Mutations in a minibinder against a DRBM domain-containing protein from Trifolieae

Target sequence, which may be one domain of the protein: MYKAQLQELCQRQMWNLPKYSTQQNGGLPHNPSFKASVVVNGVTFITSDAFKTTKEAQNQAALVAFTNLSSSPPSGTLSLHVFALFP

Starting minibinder: SYIEAAVIALMDEVLKERGKDLNKVRYTPTVNKKERTLEILGEYEDDEDLTGAYNTIAIAEAKLDGGKMTEVSIYYEADNGDWEEVLRLENLQ

In silico complex, binder last:
């Protein structure tokens, strides 16, 4: 869902496609816990919650990125960079 | 290492039995010397995503003693998002 919306945004802006990274957030192999991050146009967005699967974590990272990037004007908004550094 | 290769071979069989294309699998081994364990993540390329993202679909944990594997468990992501133990070998020597 949000992975597709974020991809479409990147294509429209002529940015590189989103690049996802997943990290284990504790847990055990029988009950793992994952967080994800996504890099869009040099900005990293990270999930605050942990999820049982990497797909859920990635979709949430995409939501965070899409929400933040769609609410900012495309013309050089300083607040976007500050927000991304202090999530 | 020979232990990593052995665990990967078991994971290959688990994934092949479940219809996965082994050419789309990437394995990431991690050794925890304090816990004396080897963990291997089996990541699978997502065909529905143009970004080429990988998703962890299997996790193996092997317990080590004196450079030998004594136990191994393989967990697989079920359709509902739960992780099921689909292989367990014990008392290996």
């Amino acid at each position: 869902m949000y992975k597709a919306q974020l991809q479409e945004l990147c294509q429209r802006q002529m940015w590189n496609l989103p690049k996802y990274s997943t990290q284990q957030n504790g847990g055990l192999p029988h009950n793992p816990s994952f967080k994800a991050s996504v890099v869009v146009n040099g900005v990293t967005f990270i999930t605050s919650d942990a999820f049982k699967t990497t797909k859920e974590a990635q979709n949430q990272a995409a939501l965070v990125a899409f929400t933040n990037l769609s609410s900012s004007p495309p013309s050089g908004t300083l607040s976007l960079h500050v927000f991304a550094l202090f999530p | 290492s020979y232990i990593e290769a052995a665990v990967i071979a078991l994971m290959d069989e688990v994934l092949k039995e479940r219809g996965k294309d082994l050419n789309k699998v990437r394995y990431t081994p991690t050794v925890n010397k304090k816990e004396r364990t080897l963990e291997i993540l089996g990541e699978y390329e997502d065909d529905e995503d143009l970004t080429g993202a990988y998703n962890t679909i299997a996790i193996a944990e092997a317990k080590l003693d004196g450079g030998k594997m004594t136990e191994v468990s393989i967990y697989y992501e079920a359709d509902n998002g739960d992780w099921e133990e689909v292989l367990r070998l014990e008392n290996l020597q």

All structures and binding changes described here were predicted computationally, and none was measured in the lab.

1. Glu39→Gly, Glu61→Lys and Glu77→Met were predicted to leave the binder holding the target far less tightly than the parent, here the starting design. All three glutamates lay on binder strands: Glu39 grazed target Gln24 and Pro29, Glu61 rested against Pro29, and Glu77 against target Thr53. The mutant could not be docked with confidence, so its contacts were unknown. The large shift toward positive charge may have suited this lysine-bearing surface poorly, but no single mutation could be blamed.

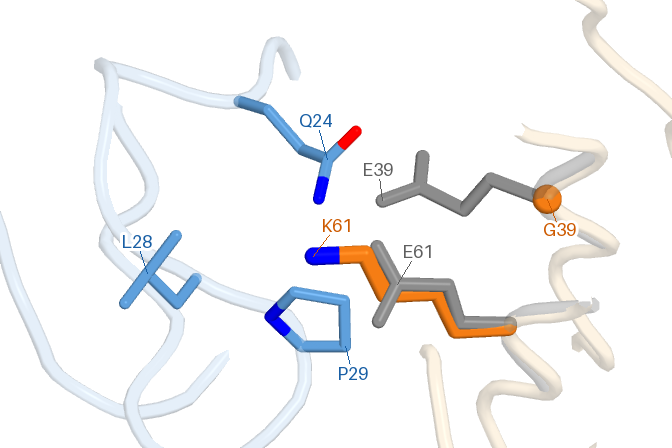
Glu61→Lys and Glu39→Gly, laid onto the parent's pose near target Gln24, Leu28 and Pro29, with old side chains gray, new ones orange and target residues blue. Here and below, any dashes link polar atoms that lie close in one sampled model; only those that persist from model to model count as bonds in the text.

2. With Lys16→Arg, Glu39→Leu and Leu41→Tyr on the binder, computed affinity increased relative to the parent. Position 16, in the first helix, had no lasting contact with the target as either residue. On the second strand, Leu39 settled against target Pro29, and Tyr41 lay against target Gln24 and Phe34, where leucine had only brushed Gln24. A longer, aromatic side chain plausibly filled that space better, although the three mutations were not tested separately here. This mutant became the parent.

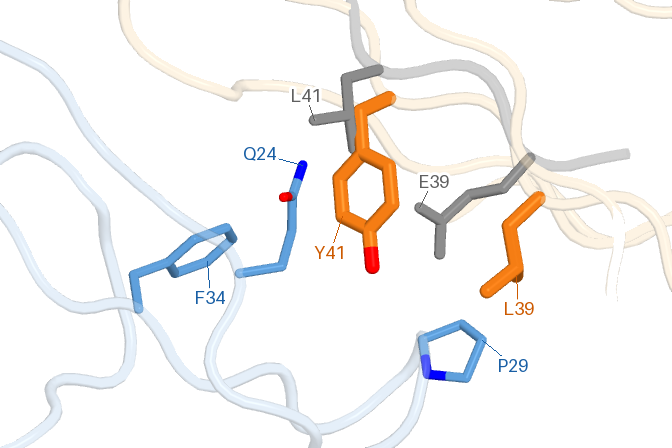
Leu41→Tyr and Glu39→Leu, with target Gln24, Pro29 and Phe34.

3. The Asp46→Glu mutant was expected to bind on par with the parent. Both acids, in a binder loop, only skimmed target Lys55, so the extra methylene added little. Elsewhere, binder Thr51 gained a contact with target Leu17 and a hydrogen bond to the backbone of Pro18, while binder Asp49 lost its salt bridge to target Lys3. These shifts may have offset one another, and the parent was kept.

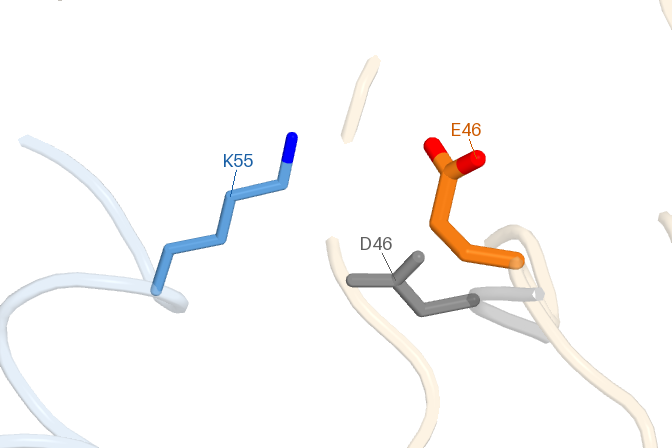
Asp46→Glu, with target Lys55.

4. Thr56→Glu was predicted to make the binder grip the target far less tightly, and the mutant had no reliable binding pose. In the parent, Thr56 on the third strand sat against target Phe34 and used its backbone to hydrogen-bond to target Thr54. Glutamate probably placed a long, charged side chain where a compact one had fitted beside an aromatic ring, and shielding a carboxylate from water is costly. Because this mutation came alone, the loss could be assigned to position 56. It was discarded.

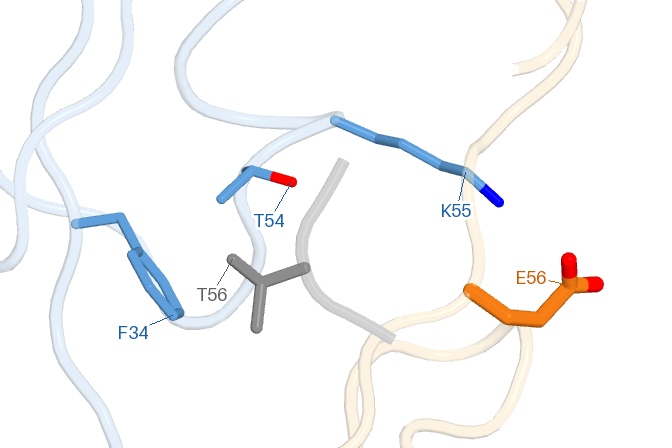
Thr56→Glu, laid onto the parent's pose near target Phe34, Thr54 and Lys55.

5. Leu39→Glu, which restored the binder's original residue, raised modelled affinity relative to the parent. Glutamate lay against target Pro29 as leucine had, and binder Trp83 lost its contact with target Phe34, so the contacts did not explain the gain. Glutamate can touch a proline ring with its methylenes while leaving its charge in water, which may suit this site. The result also suggested that the gain in mutant 2 had come from Tyr41 or Arg16, with Tyr41 the likelier because it touched the target. The new parent carried both, along with Glu39.

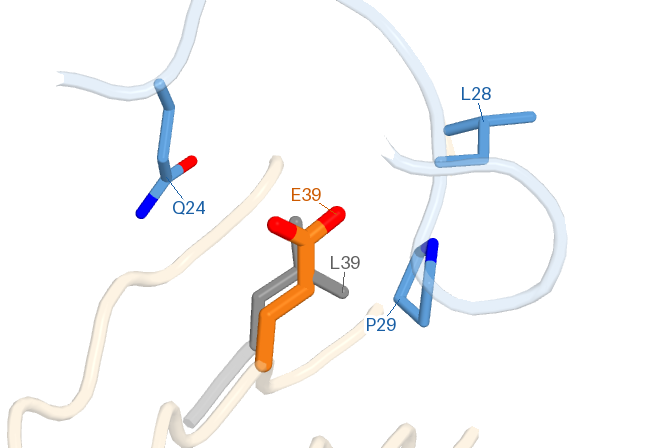
Leu39→Glu, with target Gln24, Leu28 and Pro29.

6. The Tyr54→Trp mutant was predicted to bind about as well as the parent. This binder loop residue hydrogen-bonded to target Gln58 through its backbone, and tryptophan did the same. A bond made by the main chain can survive a change of side chain, and the larger ring found no new partner. The parent stayed as it was.

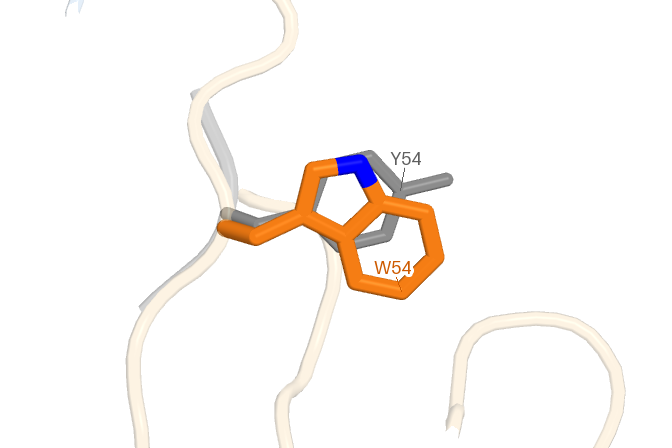
Tyr54→Trp, with no target residue close enough to be drawn.

7. Leu50→Tyr left the binder attached about as tightly as the parent in the prediction. Leu50, in a loop, had leaned on Gln7 in a target helix, whereas tyrosine made only glancing contact with it. The salt bridge from binder Asp49 to target Lys3 also disappeared. Neither change carried an evident cost, which suggested that both contacts were peripheral. The mutation was not retained.

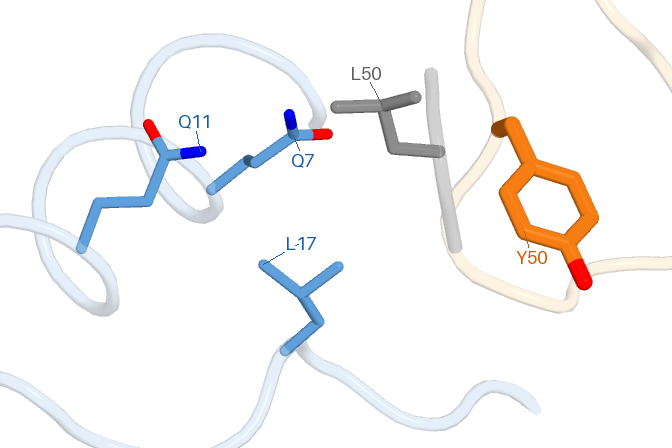
Leu50→Tyr, with target Gln7, Gln11 and Leu17.

8. With Glu35→Asp, Ile59→Phe and Tyr75→Arg on the binder, computed affinity fell far below the parent's, and no trustworthy pose emerged. All three original residues had met one target loop: Glu35 at Leu28, Ile59 at Pro29 and nearby Pro32, and Tyr75 at Pro29 and His30. This largely nonpolar stretch offers surfaces for close packing. A shorter acid, a bulkier ring and a positive charge could each have spoiled the fit, and their effects could not be separated. The parent was kept.

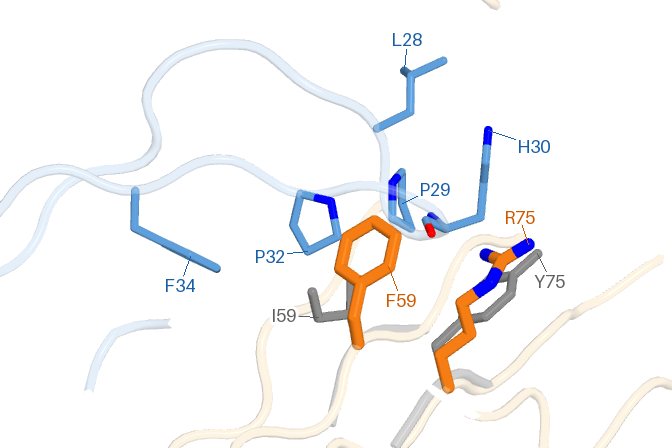
Ile59→Phe and Tyr75→Arg, laid onto the parent's pose near target Leu28, Pro29, His30, Pro32 and Phe34.

9. The mutant carrying Thr51→Ile, Tyr54→His and Glu77→Tyr was expected to show much weaker binding than the parent. Binder Thr51 had nestled against target Pro18 and Tyr20, but isoleucine only grazed Gln7 and Pro18. His54 kept the backbone bond to target Gln58, and Tyr77 still lay on target Thr53. Binder Asn55 lost its hydrogen bond to Gln58 and gained one to the backbone of target Lys55, which also formed a salt bridge with binder Asp46. The new polar contacts apparently did not make up for the losses at Tyr20 and Gln58, though no one mutation was isolated as the cause. None was carried forward.

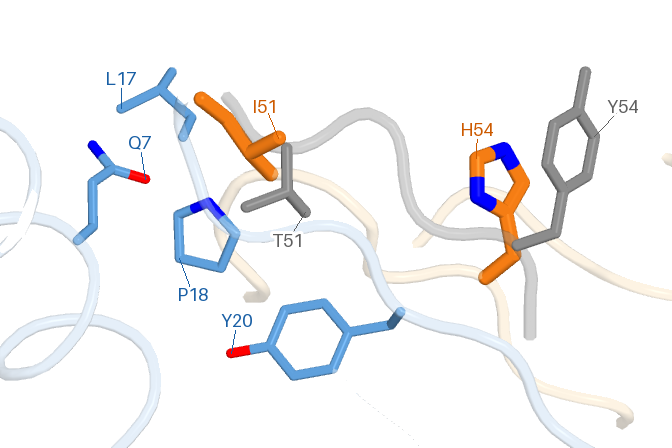
Thr51→Ile and Tyr54→His, with target Gln7, Leu17, Pro18 and Tyr20.

10. Tyr54→Phe was predicted to leave the binder holding the target about as tightly as before. The backbone hydrogen bond to target Gln58 persisted, and removing the hydroxyl cost no contact. Together with mutant 6, this indicated that the choice among these three aromatic residues mattered little in this parent, which was again kept.

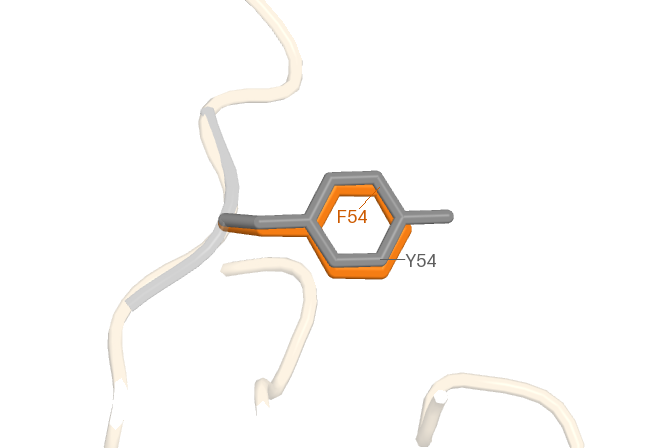
Tyr54→Phe, with no target residue near enough to be shown.

11. Placing Leu50→Asp, Thr51→Asp and Asn55→Asp on the binder sharply decreased modelled affinity, and the mutant's placement on the target was uncertain. In the parent, Leu50 met target Gln7, and Thr51 met Pro18 and Tyr20. Asn55, on the third strand, hydrogen-bonded to target Thr54 and Gln58 and lay along Lys55. Aspartate lacks the hydrogen-bond donor of the asparagine amide, and three new charges in an already acidic segment may have repelled one another or resisted burial. The mutant was set aside.

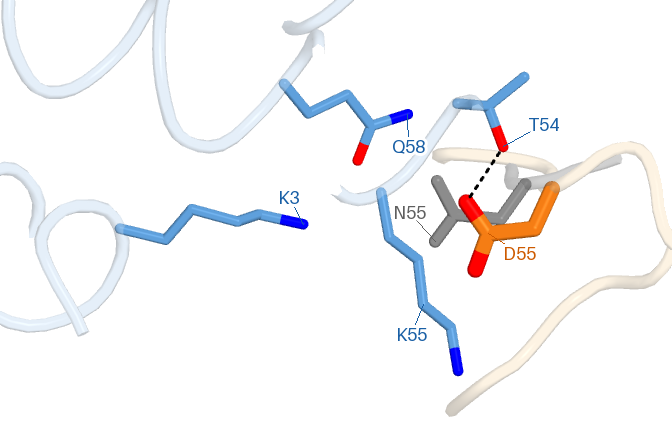
Asn55→Asp, with target Lys3, Thr54, Lys55 and Gln58.

12. The Glu43→Ala mutant was expected to bind more weakly than the parent. Glu43, on the binder's second strand, had touched target Thr22 only lightly, and alanine made no persistent contact. So small a contact hardly explained the loss. The charge may have helped at a distance, or alanine, which favors helices, may have supported the strand less well. Glu43 was kept.

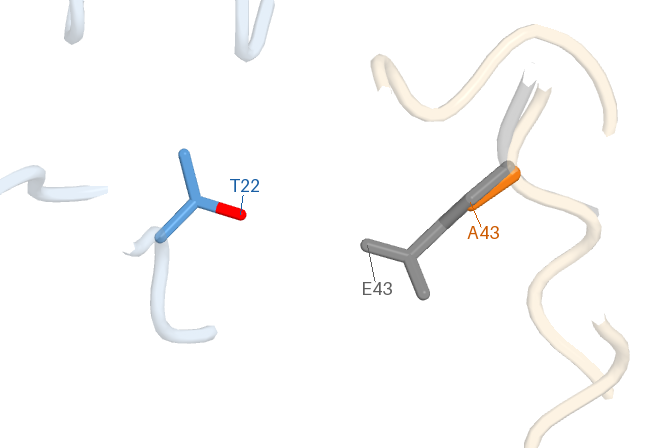
Glu43→Ala, with target Thr22.

13. Leu50→Phe, Ile59→Met and Asp82→Pro were predicted to loosen the binder's hold greatly, leaving no dependable pose. The mutations replaced the leucine on target Gln7, the isoleucine on target Pro29 and Pro32, and the aspartate that formed a salt bridge with target Lys52. Proline removed that charge and may have distorted the fifth strand beside binder Trp83, while flexible methionine may have fitted the target prolines less well than branched isoleucine. Both explanations remained tentative, and the parent was unchanged.

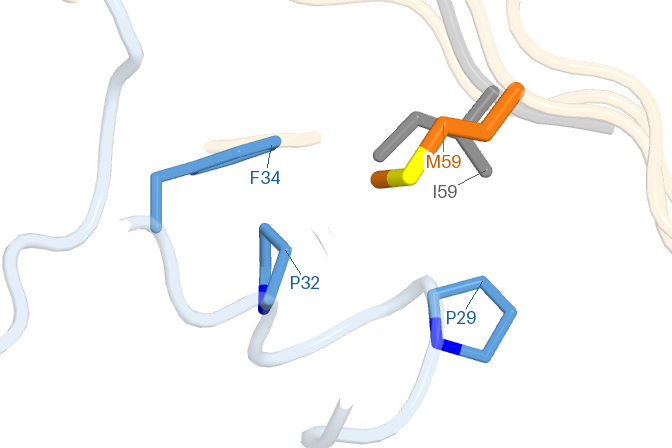
Ile59→Met, with target Pro29, Pro32 and Phe34.

14. With Ala53→Ser, Thr56→Ile and Glu61→Gln on the binder, computed affinity decreased relative to the parent. Ala53, in a loop, had rested on target Tyr20, whereas serine hydrogen-bonded to target Lys3. Ile56 kept the contact with target Phe34 and the backbone bond to Thr54, and added packing against Thr54. Gln61 remained on target Pro29. Elsewhere, binder Asp46 gained a salt bridge to Lys3 and binder Thr51 reached target Leu17, but Thr51 left Tyr20, Tyr41 left Phe34, and binder Asn55 lost its bond to target Gln58. As in mutant 9, losses at Tyr20 and Gln58 accompanied a weaker prediction, hinting that these contacts mattered more than the new ones. The mutant was dropped.

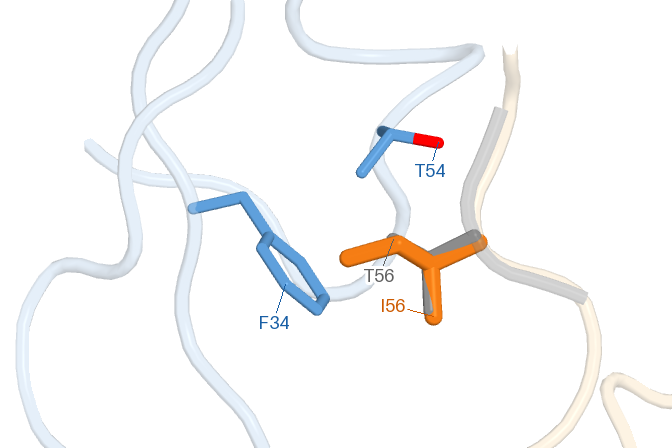
Thr56→Ile, with target Phe34 and Thr54.

15. The mutant combining Glu39→Leu, Leu50→Ala and Ile59→Met was expected to show far weaker binding than the parent, and it could not be positioned reliably. Binder residues 39 and 59 had both contacted target Pro29, and alanine shortened the side chain that had reached target Gln7. Leucine at 39 had already compared poorly with glutamate, yet had allowed a bound pose, so the other two mutations probably contributed. Met59, shared with mutant 13, was a suspect, although both mutants also altered Leu50. The parent was retained.

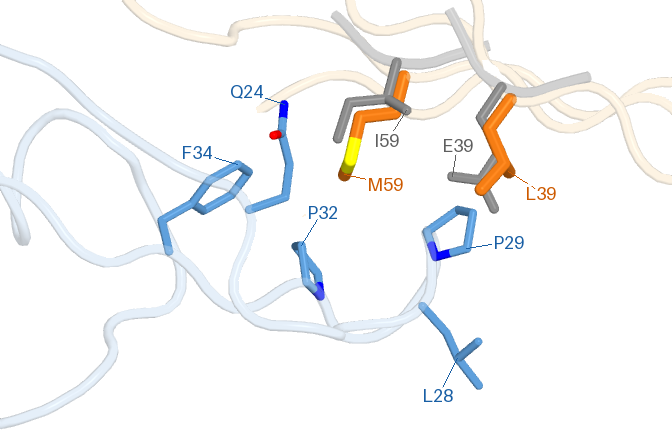
Ile59→Met and Glu39→Leu, with target Gln24, Leu28, Pro29, Pro32 and Phe34.

16. Tyr41→Asn, Asp46→Glu and Ile59→Thr were predicted to leave the binder less tightly bound. Asn41 preserved a hydrogen bond that Tyr41 made to target Gln24 in this parent, but lost the ring's packing against Gln24 and Phe34. Thr59 stayed on target Pro29 and hydrogen-bonded to its backbone, but no longer reached Pro32. Position 46 traded a faint contact with target Lys3 for one with Lys55. Since Asp46→Glu had been neutral in an earlier parent, the reduced nonpolar contact at 41 and 59 was the likelier cause. These mutations were not kept.

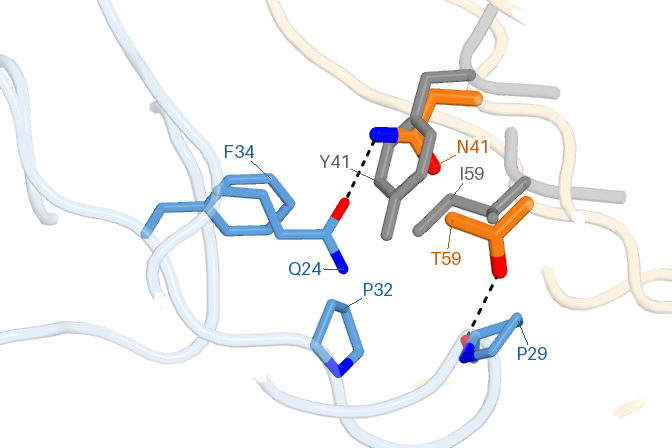
Ile59→Thr and Tyr41→Asn, with target Gln24, Pro29, Pro32 and Phe34.

17. With Glu45→Gln, Tyr54→Trp and Glu61→Gly on the binder, modelled affinity rose far above the parent's. Position 45, on the second strand, had no regular target contact before or after, and Trp54 kept the backbone bond to target Gln58. Gly61 only brushed target Pro29, which glutamate had lain against, and binder Leu50 lost its contact with target Gln7. The contacts therefore did not account for the gain. Tyr54→Trp alone had been neutral in this same parent, so Gln45, Gly61 or some combination of the mutations was presumably responsible, perhaps by easing crowding near Pro29 or repulsion among the binder's acids. All three were kept.

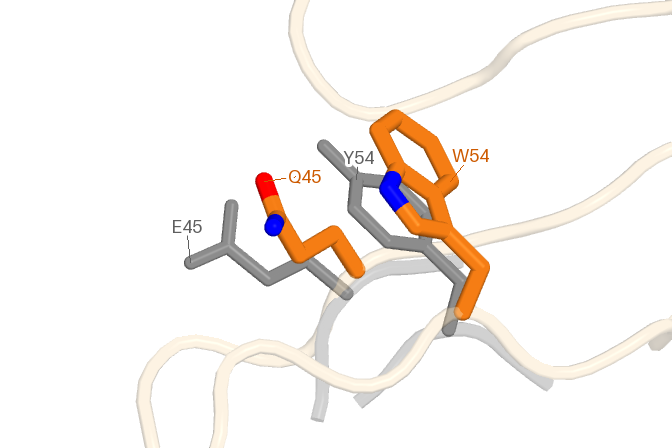
Tyr54→Trp and Glu45→Gln, with no target residue close enough to be drawn.

Mutant 17 was the best design overall, with a confidently modelled interface and far stronger predicted binding than the starting minibinder. It differed from the start by Lys16→Arg, Leu41→Tyr, Glu45→Gln, Tyr54→Trp and Glu61→Gly.

Final sequence: SYIEAAVIALMDEVLRERGKDLNKVRYTPTVNKKERTLEIYGEYQDDEDLTGAWNTIAIAGAKLDGGKMTEVSIYYEADNGDWEEVLRLENLQ

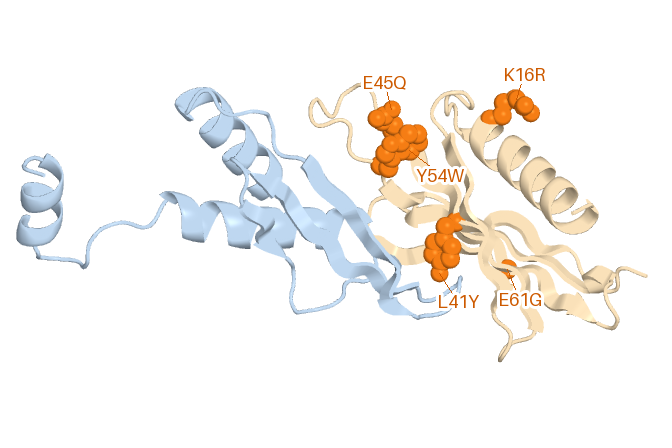
The whole final complex, with the target pale blue, the binder pale orange and the side chains that differ from the start as orange spheres.

The predictions favored a binder that covered the target's nonpolar patch from Leu28 to Phe34 with closely fitting side chains. On the binder, this meant an aromatic Tyr41 against Gln24 and Phe34, a compact, uncharged Thr56 against Phe34, and a branched, nonpolar Ile59 across Pro29 and Pro32. Binder Tyr75 on Pro29 and His30, Trp83 on Pro32 and Glu35 on Leu28 completed the cover, although none was tested alone. Glutamate was preferred to leucine at binder position 39 and to alanine at 43, while position 61 could be as small as glycine.

Beyond that patch, the favored designs kept small binder residues, Thr51 and Ala53, against target Tyr20, and an amide, Asn55, bonded to target Gln58. Backbone hydrogen bonds ran from binder positions 54 and 56 to target Gln58 and Thr54, and binder Trp83 bonded to the backbone of target Lys52. In the final design, binder Asp49 and Glu77 paired with target Lys3 and Lys55, though the Lys3 bridge seemed dispensable. The choice of aromatic ring at 54 and the contact made by Leu50 also appeared to matter little.

The predictions argued most directly against glutamate at binder position 56. With less certainty, because the mutations came in groups, they also disfavored replacing Ile59, shrinking Tyr41, clustering aspartates at 50, 51 and 55, and giving up packing on target Tyr20 or Phe34 in exchange for new polar contacts.